The target is a bacterial JAB domain-containing protein: MKDLFDYYEGEQERCGLIIDGAIFETPNVHPDPKEGFEIDAADVVRYIDQIEGIWHTHPGASSVLSGADKAYMEMWPDVSHFIVGLEGITEYKVENGVVLDANHIPR

The starting binder is a 64-residue minibinder: NKEEFIKKLKRLVTLLKIYNTVEEYAKKYGDKSDSGVKEASERIARALKKIIEELLEEIKEELQ

In silico complex, binder last:
């Protein structure tokens, strides 16, 4: 997942999926893409059976999850979640409804 | 054939579980000040419901 660092660019959050071990970027369709991310529902449903992970970037900020990130992750308990920040990439997982810091890849 | 039919059933079960989770969280976060999560969840739920209904029709046709 170190290749997620290649997506840490620009002033807007970028986001996407992990499918078959590969990074797949999707358009950020959030109404305010500097402040949040949204993966188009059509892309989510199209790949629903293949999603292994969900990722997004925090331009100018750390890989620490926000409250909105936590709520989003709680909807997806069966996938890995990755946030790309200034200091590195943090992986989050959901266990028994609780979002946990599972791994960290320093820059 | 039988293998494809079983795959459709497994897919239906998977989609129903995800749909139920997304619907529950859309309700849970609908009372929060940040409505963005609710709206995103509702869009995903609508798309999932459409796909589930289409898959159910495919399964129904195969049983006829």
């Amino acid at each position: 997942m170190k290749d997620l660092f290649d997506y840490y660019e620009g002033e807007q959050e970028r986001c996407g999926l992990i499918i078959d071990g590969a990074i797949f970027e999707t358009p950020n369709v959030h109404p305010d893409p500097k402040e949040g991310f949204e993966i188009d529902a059509a892309d989510v449903v199209r790949y629903i059976d293949q999603i292994e992970g969900i990722w997004h970037t925090h331009p100018g900020a750390s890989s620490v999850l926000s409250g909105a990130d936590k709520a989003y992750m709680e909807m997806w308990p069966d996938v890995s979640h990755f946030i790309v920040g200034l200091e590195g990439i943090t992986e989050y997982k959901v266990e028994n409804g609780v979002v946990l810091d599972a791994n960290h890849i320093p820059r | 054939n039988k293998e494809e039919f079983i795959k459709k059933l497994k897919r239906l079960v998977t989609l129903l579980k995800i749909y139920n989770t997304v619907e529950e969280y859309a309700k849970k976060y609908g009372d929060k000040s940040d409505s963005g999560v609710k709206e995103a969840s509702e869009r995903i739920a609508r798309a999932l419901k459409k796909i589930i209904e289409e898959l159910l029709e495919e399964i129904k046709e195969e049983l006829q």

The site combines two helical patches of the target, one bearing Ala41, Val44 and Val45, the other Ala71, Tyr72, Glu74 and Met75. Loops add His30, Glu38, Ile48, Asp49 and Trp76.

Every structure and outcome here is a computed estimate, not a measurement. Each candidate carries mutations to the best binder so far, the incumbent. The first incumbent is the starting design, which cannot be placed reliably on the target.

## Candidate 1

What does Ile18→Glu + Ser41→Asp + Ile44→His + Ala47→Leu do to binding? It weakens predicted binding. Position 18 lies in the binder's first helix and the others in its second. Neither design docks convincingly, so contacts cannot explain the decline, and the starting design stays.

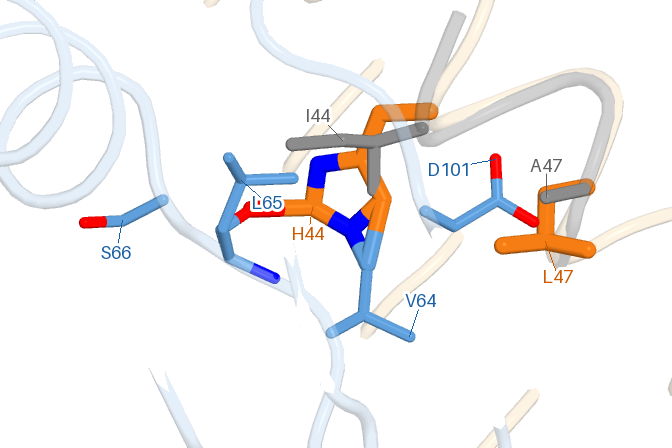
Ile44→His and Ala47→Leu near target Val64, Leu65, Ser66 and Asp101, with the old binder overlaid on the new pose, old side chains gray, new ones orange and target residues blue. The close-ups each come from a single predicted structure, whose polar contacts are dashed; the text follows the consensus of the predictions, so the two can differ.

## Candidate 2

With Ile18→Lys + Asp34→His, would you call the result a stronger or weaker binder? Stronger, by prediction. A defined pose emerges, with Lys18 lying against target Ile48 and Trp76 and forming a salt bridge to target Asp78. Lysine plausibly suits this spot because its carbon chain can cover nonpolar surface while its tip reaches an acid. His34, in the binder's loop, finds no lasting partner, but may still contribute. Both mutations are kept.

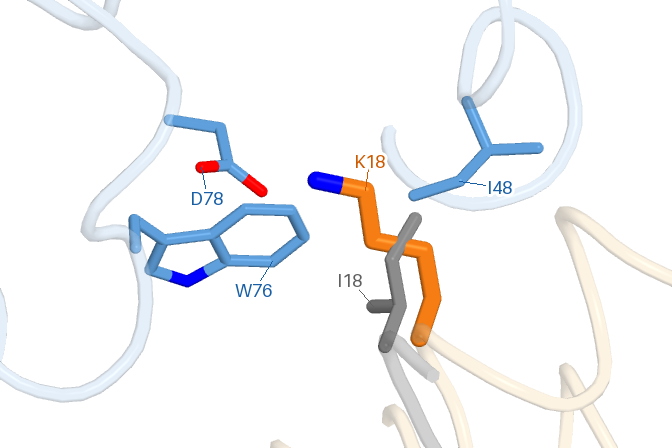
Ile18→Lys with target Ile48, Trp76 and Asp78.

## Candidate 3

Does Ala40→Asn damage the interface? No, predicted binding improves greatly. In the second helix, Ala40 merely rests against target Glu38. Asn40 hydrogen-bonds to that residue and to the backbone of target Ile39 and Ala41, so an amide that both donates and accepts bonds seems well matched to this polar edge.

The binder also resettles. Its Thr21 and Val22 engage target Met75, while its Tyr25 and Tyr29 lose contacts with target Glu74. This becomes the incumbent.

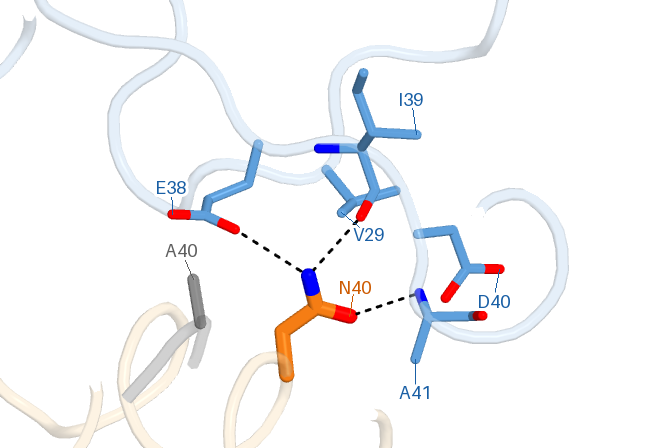
Ala40→Asn with target Glu38, Ile39, Asp40 and Ala41.

## Candidate 4

What does Val22→Leu + Tyr25→Val + Asp31→Gly + Ser41→Ala do? It strengthens modelled binding. In the first helix, Leu22 retains valine's contacts with target Met75 and Trp76. Val25 gives up tyrosine's reach to target Glu38, Ala71 and Tyr72, sitting against target Glu74 and Met75. The binder's Ala41 touches that methionine where serine had no partner, and loop position 31 stays unengaged.

The binder moves, bringing its Arg11 to target Asp49 and its Leu15 to target Ile48. A snugger nonpolar fit around the methionine may explain the gain, though no mutation can claim it alone. All four go forward.

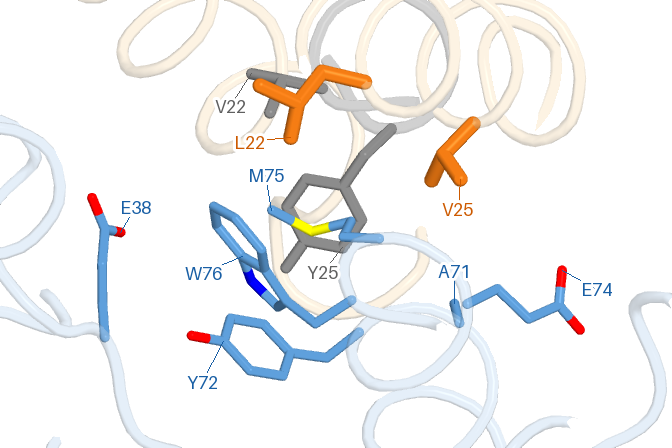
Tyr25→Val and Val22→Leu with target Glu38, Ala71, Tyr72, Glu74, Met75 and Trp76.

## Candidate 5

Would Ala47→Leu make a stronger or weaker binder? Much weaker, in the prediction. Ala47 sits against target Val45, whereas leucine meets target Ala41 and Val44 in a different binding arrangement. Leucine's branched shape apparently fits poorly where the methyl group sat. Alanine stays.

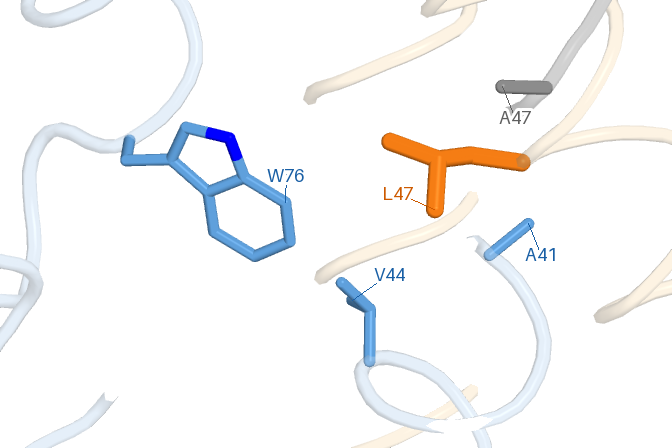
Ala47→Leu near target Ala41, Val44 and Trp76, with the old binder overlaid on the new pose.

## Candidate 6

Can you tell whether Leu22→Trp harms the interface? Yes, predicted binding suffers badly. Tryptophan touches target Met75 and Trp76 just as leucine does, but binder Arg11, Leu15 and Thr21 lose their packing. The bulky ring may prop the first helix away from the surface. Leucine is retained.

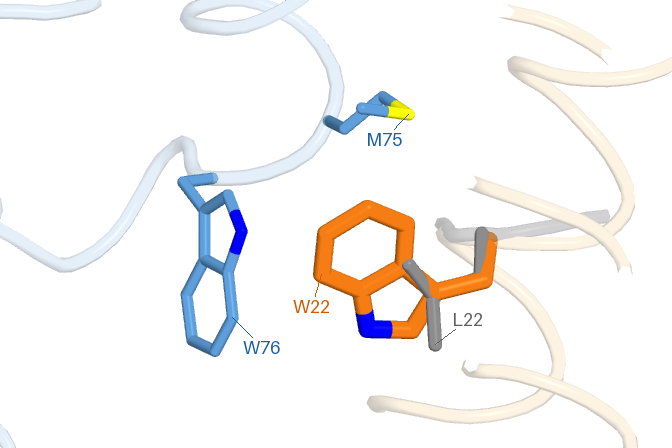
Leu22→Trp with target Met75 and Trp76.

## Candidate 7

How does Lys28→Glu + Ala41→Ile affect binding? It sharply weakens it in the model. Lys28, in the first helix, sits near the like charge of target Lys70 but forms a salt bridge with target Glu74. Glutamate engages neither. Ile41 extends beyond target Met75 to Tyr72 and Trp76, yet binder Arg11, Leu15 and Thr21 lose packing. The missing bridge, the added bulk or both could be responsible, and the incumbent stands.

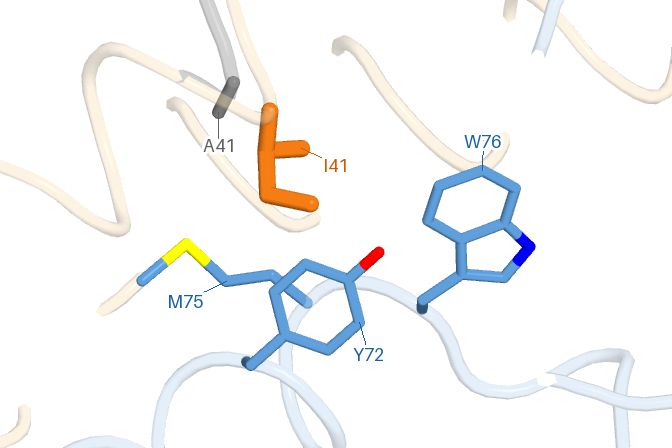
Ala41→Ile with target Tyr72, Met75 and Trp76.

## Candidate 8

Is Gly36→Val + Ala47→Leu a stronger or weaker binder? It is predicted to be far weaker. Val36 only grazes target Ala71 from a previously unengaged loop position, and Leu47 again trades target Val45 for Ala41 and Val44. As the binder moves, its Lys18 leaves target Ile48. The leucine is already costly alone, so this says little about valine. Neither is kept.

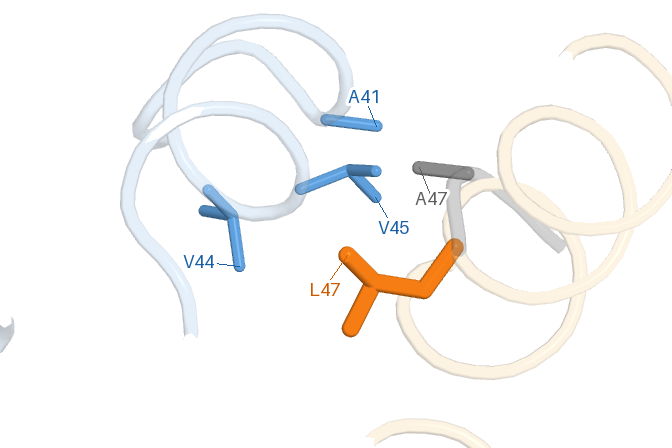
Ala47→Leu near target Ala41, Val44 and Val45, with the old binder overlaid on the new pose.

## Candidate 9

Does Leu15→Asp + Ser35→Asp + Ala41→Val + Ile44→Ser damage the interface? Yes, predicted binding falls steeply, and no reliable pose remains. In the incumbent, Leu15 covers target Ile48, Ser35 hydrogen-bonds to target His30, Ala41 meets target Met75, and Ile44 touches target Ala41, Val44 and Trp76. Putting polar groups against nonpolar surface is a likely cost, though the effects cannot be separated. The candidate is dropped.

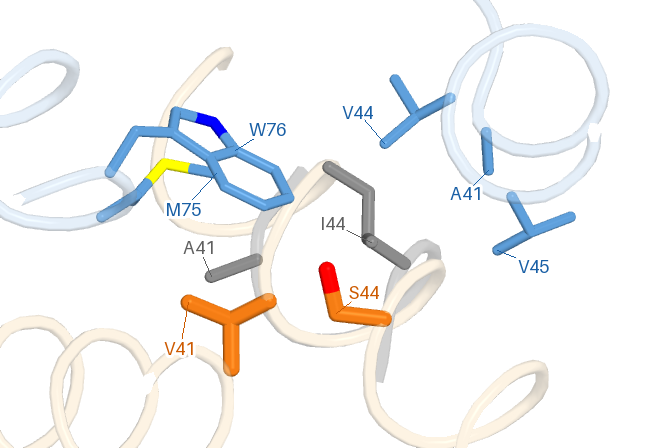
Ile44→Ser and Ala41→Val near target Ala41, Val44, Val45, Met75 and Trp76, with the variant overlaid on the incumbent's pose.

## Candidate 10

What does Ile44→Ala do to binding? Nothing notable; predicted binding holds steady. Alanine keeps contact with target Trp76 but lets go of target Ala41 and Val44. Binder Leu15 and Thr21 lose packing, while Lys18 regains its bridge to target Asp78 and binder Leu48 reaches target Val45. These exchanges seem to balance, and the incumbent keeps isoleucine.

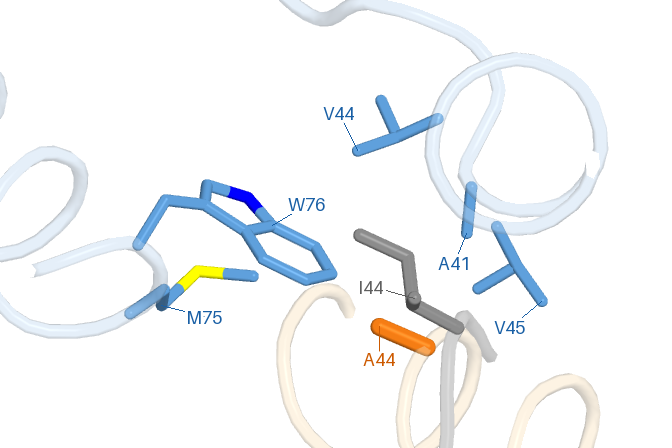
Ile44→Ala with target Ala41, Val44, Val45, Met75 and Trp76.

## Candidate 11

Would you call Lys18→Leu + Asn40→Asp stronger or weaker? Far weaker, as modelled. Position 18 swaps target Ile48 for Trp76, and position 40 loses its contact with target Glu38, plausibly because two acids repel. The binder slides, and its Leu15, Leu22 and Ala41 lose nonpolar contacts. Both mutations are discarded.

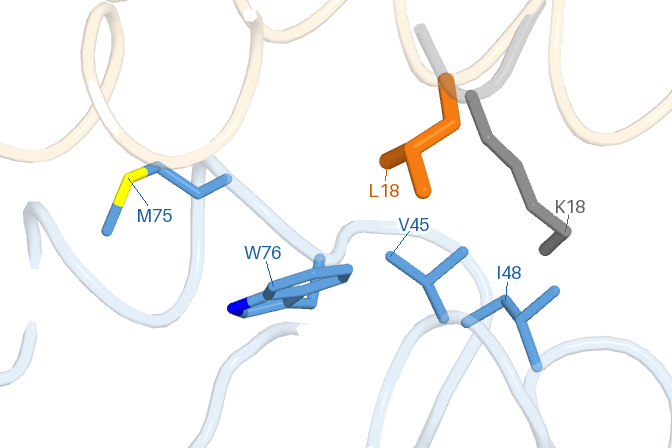
Lys18→Leu with target Val45, Ile48, Met75 and Trp76.

## Candidate 12

Does Arg11→Lys + Ser35→Ala + Ala47→Tyr + Leu48→Ile hurt the interface? Yes, binding is expected to suffer. Lys11 preserves the salt bridge to target Asp49 but not arginine's packing. Ala35 keeps the backbone bond to target His30 and loses the side-chain one. Tyr47 holds target Val45 and adds Ala42, while position 48 goes from brushing target Val45 and Ile48 to resting on the latter.

Binder Leu22 also leaves target Trp76. The decline is milder than with Ala47→Leu alone, suggesting that size is not the whole story at position 47. The incumbent remains.

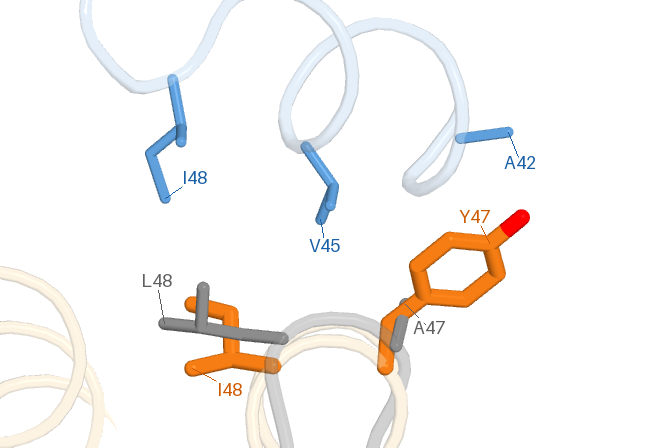
Ala47→Tyr and Leu48→Ile with target Ala42, Val45 and Ile48.

## Candidate 13

What comes of Tyr29→Phe + Ala41→Gly + Arg43→Gln + Leu48→Glu? Predicted binding weakens severely, leaving no dependable placement. The mutations remove the hydroxyl that bonds to target Glu74, the methyl against target Met75 and the charge paired with target Glu38. They also put an acid beside target Val45 and Ile48. Any of these could matter, and none is adopted.

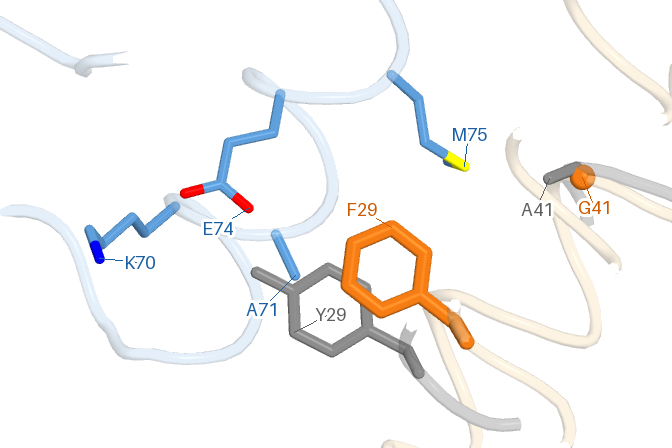
Tyr29→Phe and Ala41→Gly with target Lys70, Ala71, Glu74 and Met75.

## Candidate 14

Would Lys18→Leu + Ala41→Val give a stronger or weaker binder? A much weaker one is predicted. Leu18 again leaves target Ile48 for Trp76, and Val41 only skims target Met75, which alanine contacts properly. Binder Leu22 and Ile44 lose contacts too. Extra hydrophobicity seems not to make up for a poorer fit, so the incumbent holds.

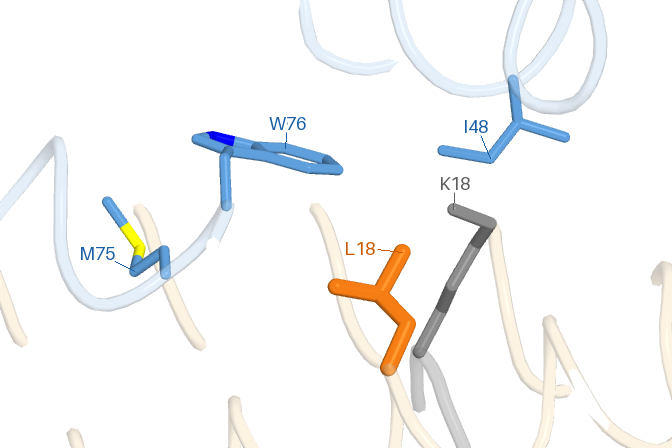
Lys18→Leu with target Ile48, Met75 and Trp76.

## Candidate 15

Does Lys27→Glu + Gly30→Ser damage the interface? No, it is expected to benefit binding. Neither position, one in the first helix and one in the loop, holds the target before or after. Binder Val37 gains contact with target Tyr72, but the contacts do not reveal why. The effect may be indirect, through loop shape or overall charge. This is the new incumbent.

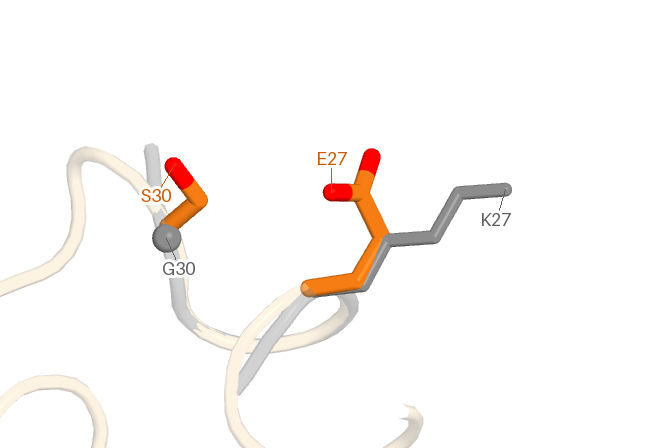
Lys27→Glu and Gly30→Ser, with no target residue near enough to draw.

## Candidate 16

What does Gly36→Val + Ile44→Ala do? It weakens computed binding. Val36, unlike glycine, brushes target His30, and Ala44 again retains only target Trp76. Binder His34 loses target Ala71. Since Ile44→Ala alone is neutral in the previous incumbent, suspicion falls on valine, which may restrict a loop that needs glycine's flexibility. The pair is set aside.

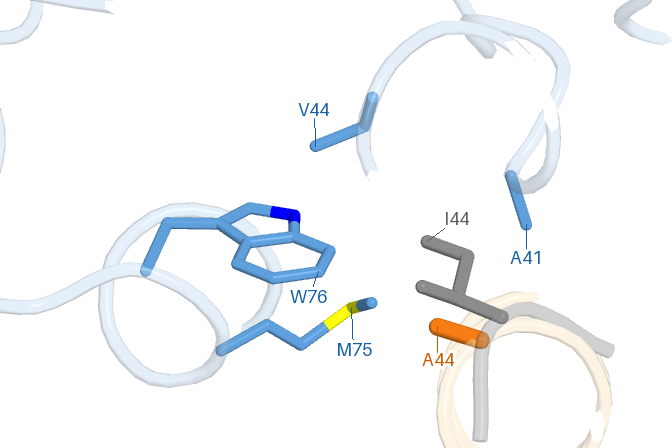
Ile44→Ala with target Ala41, Val44, Met75 and Trp76.

## Candidate 17

Is Thr14→Arg + Ile44→Ala stronger or weaker? Neither; its predicted binding is comparable. Arg14, in the first helix, forms a salt bridge with target Asp49 where threonine had no partner. Ala44 keeps just target Trp76, and binder Leu15 and Thr21 again lose packing. The new bridge may add little because binder Arg11 already pairs with that acid in the incumbent, which stays.

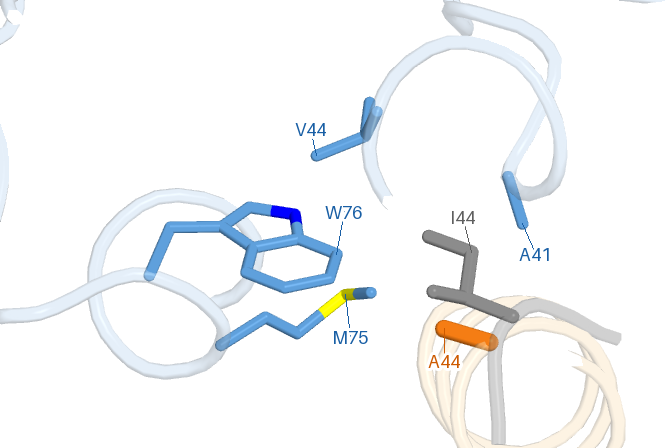
Ile44→Ala with target Ala41, Val44, Met75 and Trp76.

## Candidate 18

Does Lys18→Trp + Asn40→His harm the interface? Yes, predicted binding suffers greatly. Trp18 adds target Trp76 to its contact with Ile48, and His40 reaches beyond target Glu38 to Tyr72 and Met75. However, binder His34 leaves target Ala71, and Ser35 loses a hydrogen bond to target His30. The rings may gain contact at the loop's expense, and neither is kept.

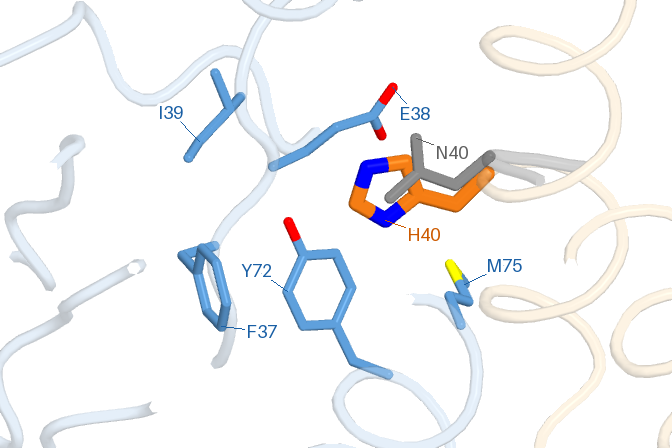
Asn40→His with target Phe37, Glu38, Ile39, Tyr72 and Met75.

## What the predictions favor

Candidate 15 is the best overall, with a confidently modelled interface and far stronger predicted binding than the start. It carries Ile18→Lys + Val22→Leu + Tyr25→Val + Lys27→Glu + Gly30→Ser + Asp31→Gly + Asp34→His + Ala40→Asn + Ser41→Ala.

Its sequence is: NKEEFIKKLKRLVTLLKKYNTLEEVAEKYSGKSHSGVKENAERIARALKKIIEELLEEIKEELQ

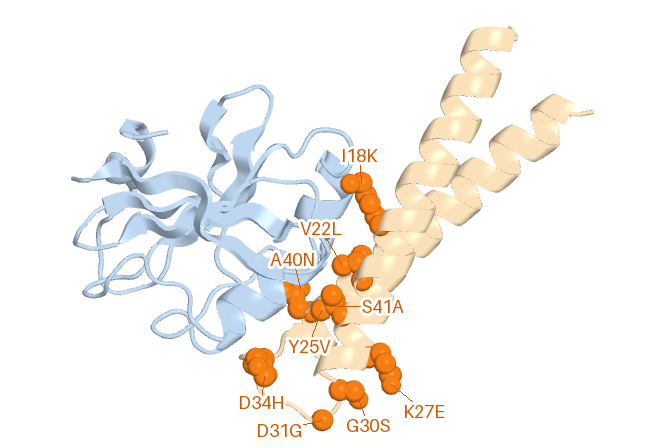
The final complex, with the target pale blue, the binder pale orange and side chains that differ from the start as orange spheres.

The predictions favor modest side chains around target Met75 and Trp76, supplied by binder Thr21, Leu22, Val25, Ala41 and Ile44, although alanine serves about as well at position 44. Binder Leu15 and Lys18 cover target Ile48, while Ala47 and Ile51 meet target Val45.

Around this core, they favor polar partners. Binder Arg11 pairs with target Asp49, Lys28 and Tyr29 with target Glu74, Arg43 with target Glu38, and Ser35 with target His30. Binder Asn40 brings a large predicted gain on its own, though its initial hydrogen bonds do not persist in the final model.

The clearest things to avoid are tryptophan at binder position 22 and leucine at 47. Replacing the binder's Lys18, Gly36, Asn40 or Ala41 also fares poorly, but only in combinations, so those warnings are less certain. On this target, a larger side chain that adds local contacts often costs the modelled fit elsewhere.